# Reshaping a minibinder against a SnoaL-like protein

The target, a SnoaL-like domain-containing protein from Burkholderiales: MKLKKILFASIIASSAVLSTAHAKSSSLERANEKLVITFYQQLFGDKNLEAIDKYLSKDYIQHNPTVPDGRAPLKAAAKEWFSGAAKEKVDIVRSAVKDDTVFLHVRNKRPDGGINAVVDIFRVKNGKIVEHWDVIQDAPATSANAHPMF

The starting design, a 68-residue minibinder: MPLTPEERAEKRMRRLLRAMGMTEAEIDALLSSLLADSGGDVLRMYYRYPGRHYRNPSSPADAADDAE

Predicted starting complex, target first:
């Protein structure tokens, strides 16, 4: 009787600790996702280059083979990209977060009227964006199916 | 001697890569690789790399930026 009660109490206590850890992890994931979405709108939507300093770490790591590491090359790139561009609402079709990594599925309208599908991937550490990857697919004029790429 | 859309796109890409601190040798090597990846299609390369472009190299309204 007493041994079974102790065993059940240990199991219950262990489950409560795991549930609390899961809830904190999920809350942190949601905060990281919100941070990345906010950054994305401020930089790419609002064309605000100061978002780079506000949200990115000094040691920001870039995996896009066409952009060097660091905040300075990203600012230089953004200045060229945004020259003549109007503010807009970014079209984040859906997002996901897993551990420290946020995934944005973005519909990017090209100036020629075409569409790029972009998955932007960000790692967050201590409330700062520390690392980025992306995947880009251009939308063809025709499709083998009846469905949009989004 | 007006620039073609492809020449405008390449000129813009080179300006962007220089602004990010790349040397001409690095730019040449990178663009050669990206063009091969794009099937030799300069406009496809432009709209895929690097990141986002908001200006249309085929639009006369955008040609003024390429005159420098």
């Amino acid at each position: 009787m007493k041994l079974k009660k102790i065993l059940f109490a240990s199991i219950i206590a262990s489950s409560a600790v795991l549930s609390t850890a899961h809830a904190k992890s999920s809350s942190l994931e949601r905060a990281n996702e919100k941070l990345v979405i906010t950054f994305y709108q401020q930089l790419f939507g609002d064309k605000n280059l100061e978002a780079i300093d506000k949200y990115l770490s000094k040691d920001y790591i870039q995996h896009n083979p066409t952009v060097p590491d660091g905040r300075a090359p990203l600012k230089a790139a953004a200045k060229e990209w945004f020259s003549g561009a109007a503010k807009e609402k970014v079209d984040i079709v859906r997002s996901a977060v897993k551990d420290d990594t946020v995934f944005l599925h973005v519909r990017n309208k090209r100036p020629d009227g075409g569409i790029n599908a972009v998955v932007d991937i960000f790692r967050v550490k201590n409330g700062k964006i520390v690392e980025h990857w992306d995947v880009i697919q251009d939308a063809p004029a025709t499709s083998a199916n009846a469905h949009p790429m989004f | 001697m007006p620039l073609t859309p492809e020449e405008r796109a390449e000129k813009r890409m080179r300006r962007l890569l220089r602004a990010m601190g790349m040397t001409e040798a690095e730019i040449d090597a990178l663009l050669s690789s990206l063009l091969a990846d794009s099937g030799g299609d300069v406009l496809r390369m432009y709209y895929r790399y690097p990141g986002r472009h908001y200006r249309n190299p085929s639009s006369p309204a955008d040609a003024a930026d390429d005159a420098e």

The site on the target combined a helical face (P73, A76, A77, E80, W81, F82), a loop running from P65 to P68, and strands bearing N108, V118 and D120, with Y40 and F44 nearby. The binder met it with three helices and a trailing loop. All structures and changes in binding described here were predicted by computation, not measured.

A script chose the mutations, and each candidate was made from, and compared with, the best design up to that point, called the parent sequence.

## The trailing loop and the target's W81

The model suggested that H53->F with N56->H left affinity higher than before. The binder's H53 had only grazed the target's W81 and P111, whereas F53 settled against F44 and W81, aromatic neighbors that plausibly suit a nonpolar ring. The binder's residue 56 left the target's P111 and D112 to hydrogen-bond with the backbone of E80, W81 and S83. Either mutation could have helped, and both were carried forward.

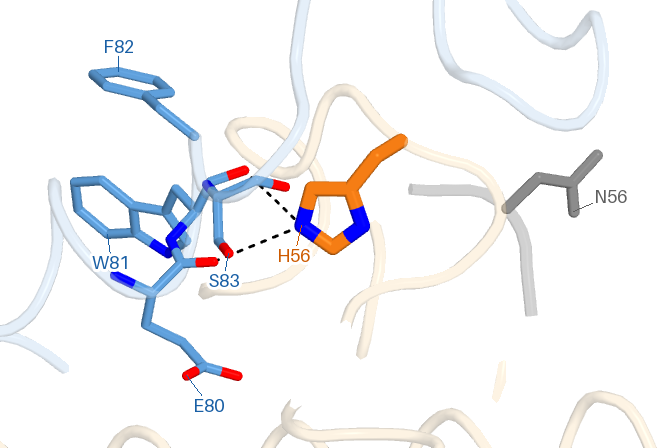
N56->H near the target's E80, W81, F82 and S83, with the old binder overlaid on the new pose, the old side chain gray, the new one orange and target residues blue. In every panel, a dashed line is a polar contact in that particular model; some don't hold up in repeat predictions, and the text doesn't count them.

The predicted verdict on P50->F, Y54->M and R55->P was improved binding. The binder's F50, in helix 3, kept proline's contact with the target's T66. M54 and P55 made only glancing contacts, giving up the tyrosine's hydrogen bond to the target's E80 and the arginine's polar network, including a salt bridge to E88. However, a like-charge encounter with the target's K47 disappeared, and the binder's R52 gained a hydrogen bond to the target's Y40. A better-seated loop may have outweighed the losses. This became the parent sequence.

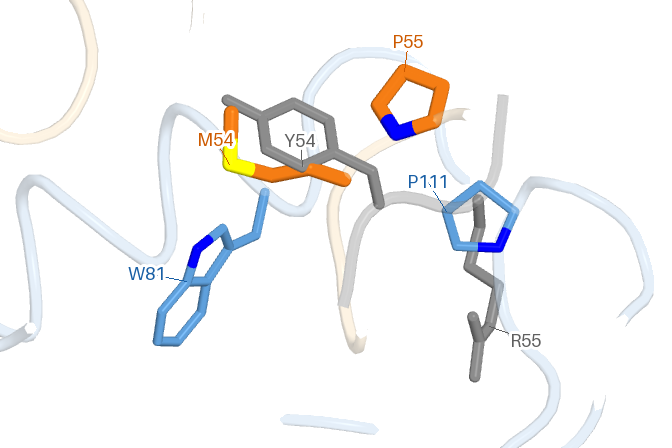
R55->P and Y54->M beside the target's W81 and P111, with the old binder overlaid on the new pose.

## The rim near the target's P68 and D112

Against the target, the variant with M22->L and S58->T was predicted to perform on par with the parent sequence. In the loop after the binder's helix 1, leucine rested on the target's P68 as methionine had, while residue 58 had no lasting contact either way. Neither mutation was kept.

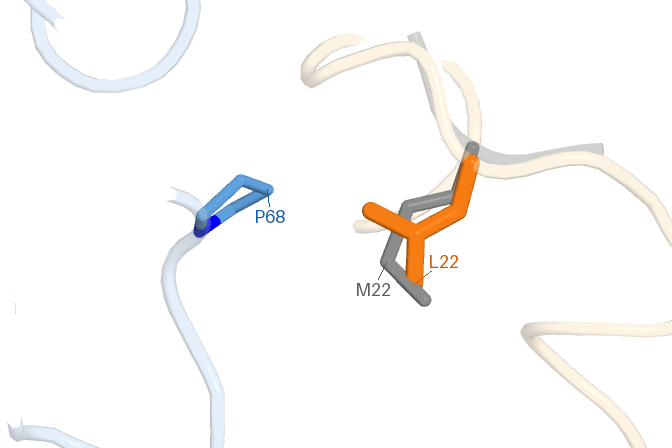
M22->L next to the target's P68.

Once M22->L, E26->Q, D37->A and H56->D were introduced, the design became a tighter binder in the model. The contacts did not explain why. The binder's L22 still met the target's P68, D56 lay against the target's D112 as H56 had, and residues 26 and 37 in helix 2 stayed clear of the interface. Since M22->L had just appeared in a neutral pair, the other mutations seem likelier sources of the gain. All four were carried forward.

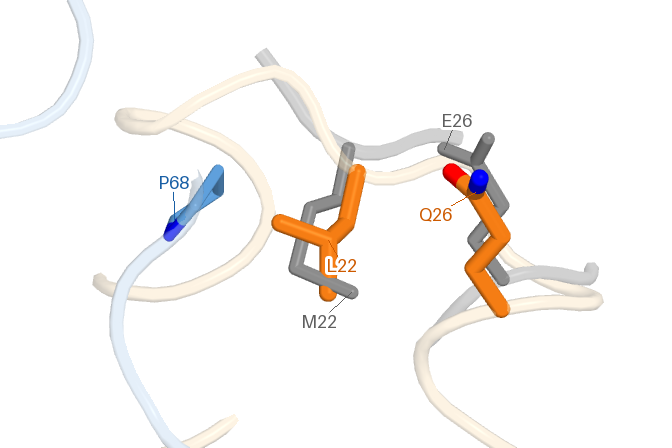
M22->L and E26->Q, shown with the target's P68.

Relative to the parent sequence, M54->Y with D56->N made a poorer predicted binder. Both restored starting residues. The binder's Y54 regained its hydrogen bond to the target's E80, and N56 added a backbone hydrogen bond to D112. These gains left the decline unexplained, a reminder that extra hydrogen bonds need not pay for the water they displace. The pair was dropped.

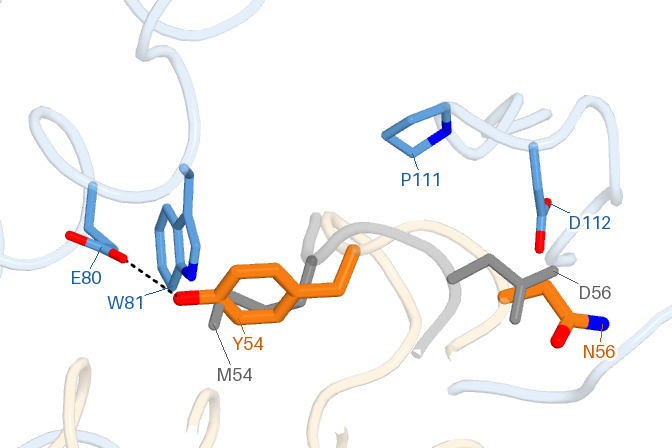
M54->Y and D56->N among the target's E80, W81, P111 and D112.

## The target's strands and aromatic cluster

With F50->H, R52->K and D56->N on the binder, predicted binding was down against the parent sequence. The binder's R52 had hydrogen-bonded to the target's Y40, lain against N108 and V118, and formed a salt bridge with D120. Lysine reached both D120 and D134 but lost Y40, so charge alone may not replace arginine's broad, hydrogen-bonding tip. The binder's H50 added a hydrogen bond to the target's T66, N56 drifted from D112, and F53 lost its contact with F82. Nothing was kept.

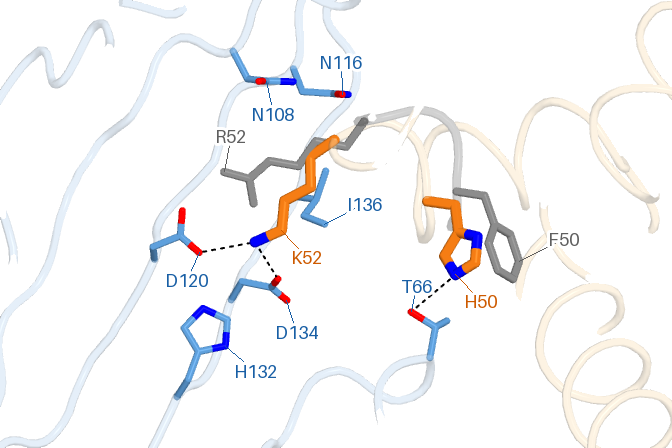
R52->K and F50->H with the target's T66, N108, N116, D120, H132, D134 and I136.

The model suggested that F53->Y, M54->F, P55->R and D56->N left affinity lower than before. The binder's Y53 touched the target's F44, W81 and F82, just as phenylalanine had. F54 stayed on the target's W81, N56 stayed on D112, and R55 made only fleeting contacts. With so little rearranged, the cause was unclear, though a hydroxyl among nonpolar rings or the loss of proline's stiffness could have been costly. The parent sequence stayed.

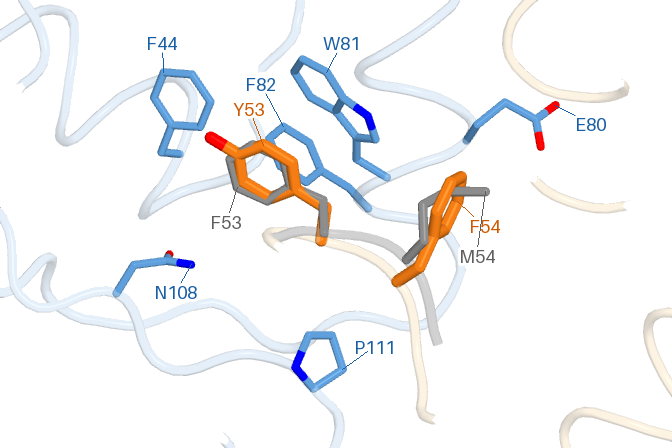
F53->Y and M54->F near the target's F44, E80, W81, F82, N108 and P111.

The predicted verdict on A19->L with F53->I was sharply reduced binding. In the binder's helix 1, alanine had skimmed the target's A76, and the larger leucine reached E80. The binder's I53 retained the target's F44, W81 and F82 as neighbors, but a short, branched side chain probably fits them less well than a flat ring. Crowding at position 19 could also have contributed. Both were discarded.

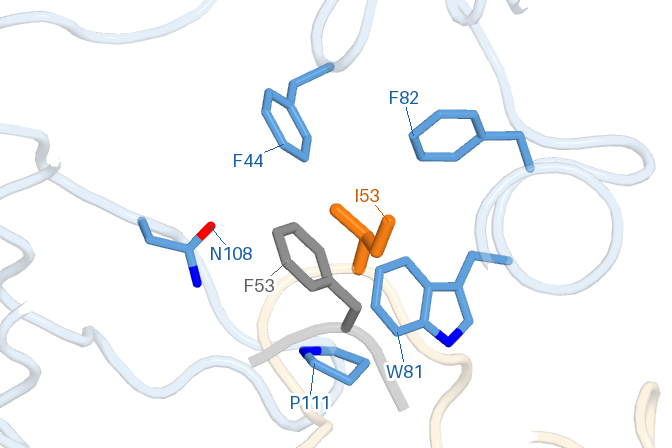
F53->I against the target's F44, W81 and F82, with N108 and P111 nearby.

Against the target, the variant with L30->F, Y49->I, F50->I and R52->K was predicted to perform far worse than the parent sequence. The model could not place it reliably, so its new contacts were unknown. The binder's L30, Y49 and F50 had all bordered the target's T66, and changing them together with the arginine may have disturbed both that edge and the strand contacts. The set was rejected.

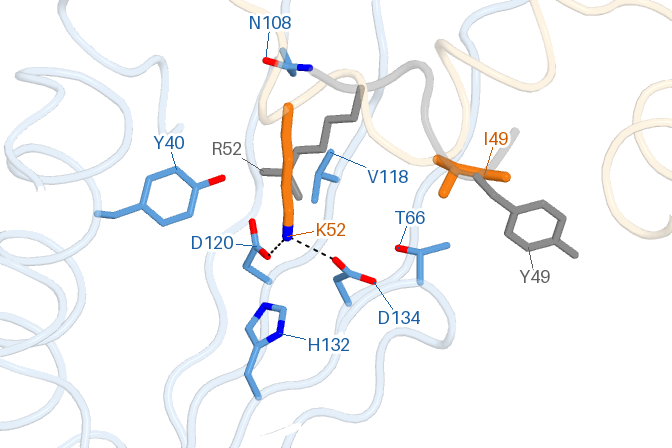
R52->K and Y49->I, drawn with the target's Y40, T66, N108, V118, D120, H132 and D134.

## Helix 1 and the trailing loop

Once L16->H, Y47->F, R52->K and P55->A were introduced, the design became a much weaker binder in the model. The binder's L16 had lain across the target's A77 and E80, but the more polar histidine turned to W81 and the T66 backbone. The binder's K52 again paired with the target's D120 and D134 while missing Y40, and F53 again lost F82. The binder's F47 remained marginal, and A55 touched the target's D112. Disturbing helix 1 and the loop together may explain the large drop. None was retained.

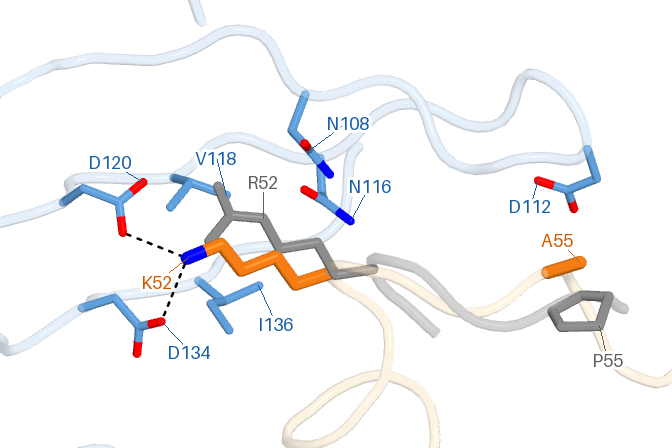
R52->K and P55->A with the target's N108, D112, N116, V118, D120, D134 and I136.

Relative to the parent sequence, R15->D with Y49->F made an equivalent predicted binder. Reversing the charge at the binder's position 15 removed its salt bridge to the target's E80, and F49 brushed T66 much as tyrosine had. The bridge therefore seemed dispensable, as solvent-exposed ones often are. The parent sequence was unchanged.

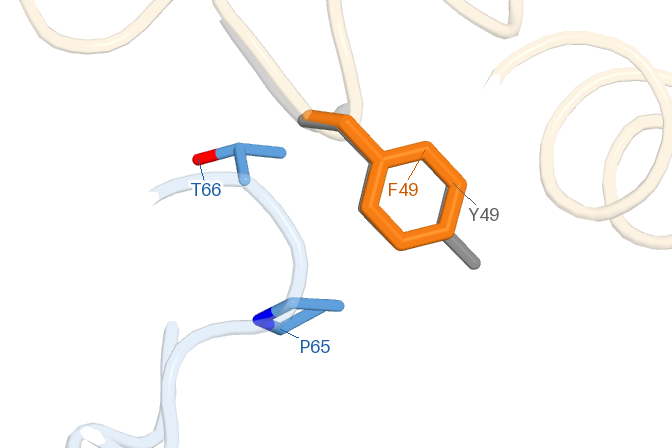
Y49->F beside the target's P65 and T66.

With L17->A and R52->V on the binder, predicted binding was far below that of the parent sequence. The binder's L17 had scarcely reached the target's T66, and alanine made no lasting contact. V52 kept the backbone hydrogen bond to the target's N108 and touched N116 and I136, but had neither the length nor the polar tip to engage Y40 and D120. That was the likelier cause, although L17 may also have supported the binder's fold. The pair was dropped.

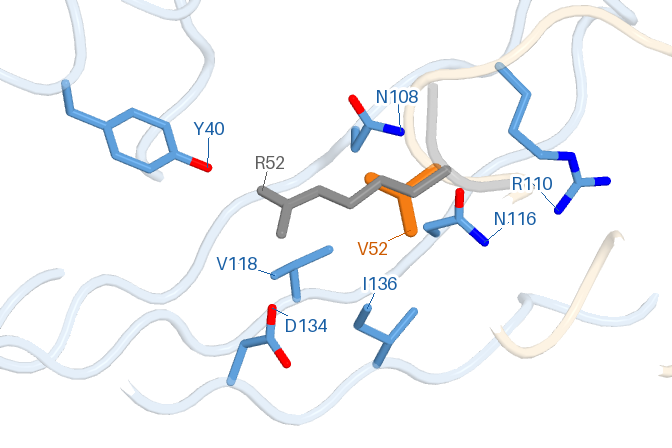
R52->V among the target's Y40, N108, R110, N116, V118, D134 and I136.

The model suggested that L16->M, M20->K and L22->R left affinity much lower than before. The binder's M20, in helix 1, had nestled among the target's V67, P68, P73 and A77, and lysine abandoned them all. This nonpolar patch offers a charge no partner, which probably accounts for much of the loss. The binder's R22 traded the target's P68 for a hydrogen bond to the P65 backbone, while M16 kept leucine's contacts and added W81. All three were discarded.

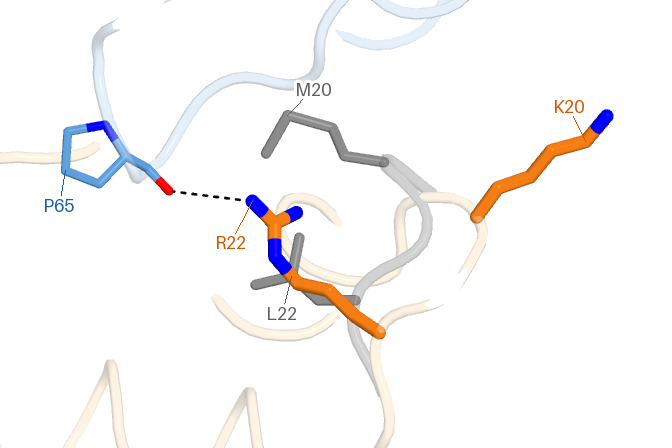
M20->K and L22->R near the target's P65, with the old binder overlaid on the new pose.

The predicted verdict on M20->S with R52->G was greatly reduced binding. The binder's small S20 touched only the target's P68, and G52 kept just the backbone hydrogen bond to N108. The binder's F53 also slipped off the target's F82. Two well-filled sites were largely vacated at once, so their shares of the loss could not be separated. Neither mutation was kept.

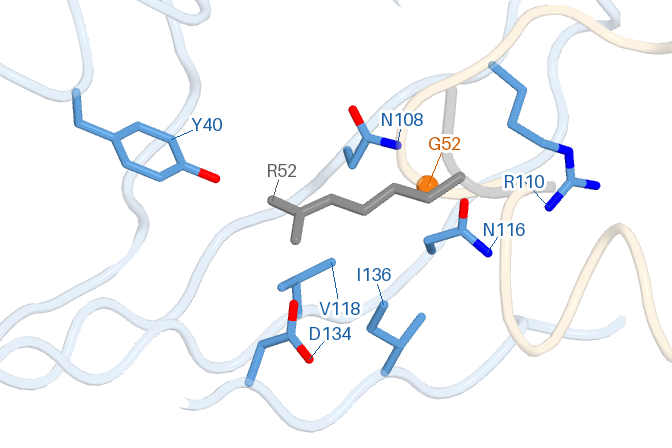
R52->G with the target's Y40, N108, R110, N116, V118, D134 and I136.

Against the target, the variant with R15->M, Y49->G and F53->L was predicted to perform far worse than the parent sequence. The binder's M15 lay against the target's E80 without a salt bridge, a loss tolerated earlier. L53 still met the target's F44, W81 and F82 but, like isoleucine, lacked a ring to set against them. Glycine at position 49 remained marginal at the target's T66 and may have loosened the binder's helix 3. The set was rejected.

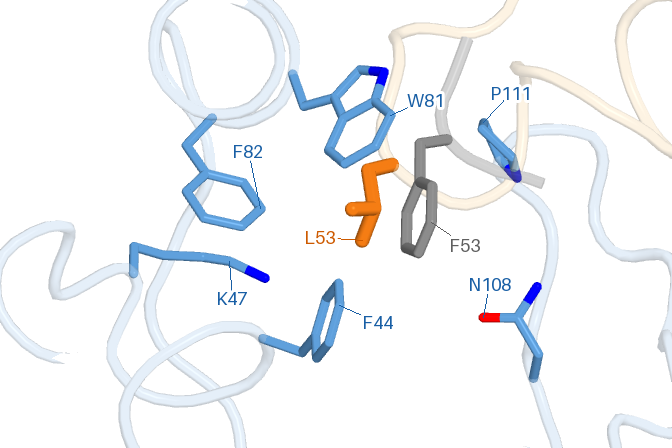
F53->L beside the target's F44, K47, W81, F82, N108 and P111.

Once M20->F, L22->K, R52->M and D56->Y were introduced, the design became a much weaker binder in the model, and its pose shifted. The binder's F20 preserved methionine's contacts, but K22 let go of the target's P68 and Y56 moved from D112 to F82. The uncharged M52 left the target's Y40 and D120 for F44, V67 and H132, while the binder's R15 and L16 came away from E80. Losing the arginine may have freed the binder to slide. The parent sequence stayed.

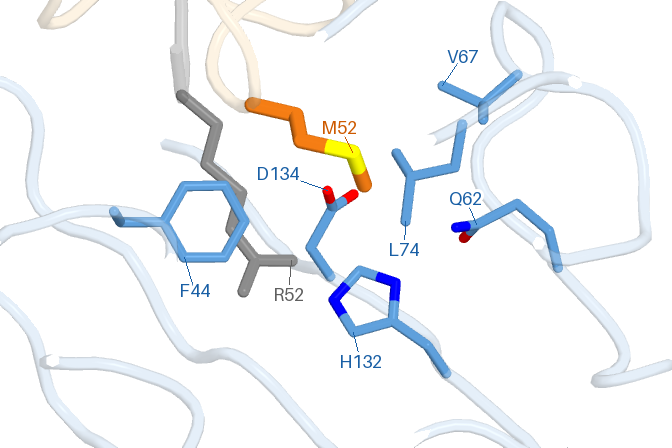
R52->M with the target's F44, Q62, V67, L74, H132 and D134, the old binder overlaid on the new pose.

## The interface as a whole

The best design was the fourth candidate, which differed from the start by M22->L, E26->Q, D37->A, P50->F, H53->F, Y54->M, R55->P and N56->D. It was predicted to bind far better than the starting design, and its interface was modelled with confidence.

Its sequence: MPLTPEERAEKRMRRLLRAMGLTEAQIDALLSSLLAASGGDVLRMYYRYFGRFMPDPSSPADAADDAE

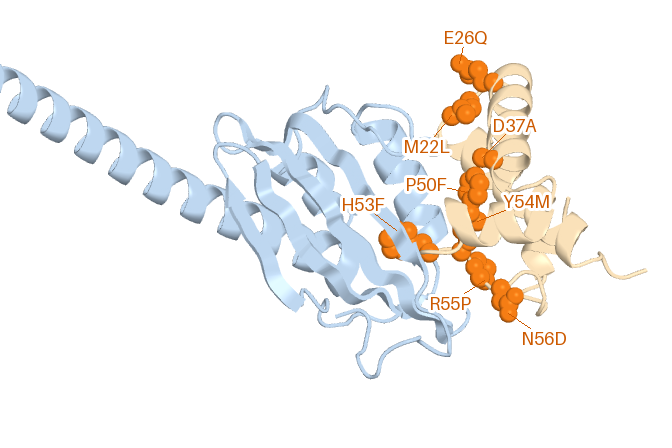
The whole final complex, with the target pale blue, the binder pale orange and side chains that differ from the start as orange spheres.

The predictions favored a binder built around three positions: arginine at 52 to reach the target's Y40 and D120, phenylalanine at 53 against F44, W81 and F82, and a sizeable nonpolar residue such as methionine at 20 to fill the patch of V67, P68, P73 and A77. Around these, they favored the binder's L16 on the target's A77 and E80, leucine or methionine at 22 on P68, F50 on T66, and a loop continuing with M54, P55 and D56. The binder's positions 15 and 58 appeared tolerant.

They disfavored replacing the binder's R52, even with lysine, exchanging F53 for an aliphatic residue, and putting a charged or small polar residue at 20. Because mutations always came in groups, these preferences are inferences from recurring patterns. Across the candidates, a good fit in those three sites seemed to matter more than extra polar contacts at the rim.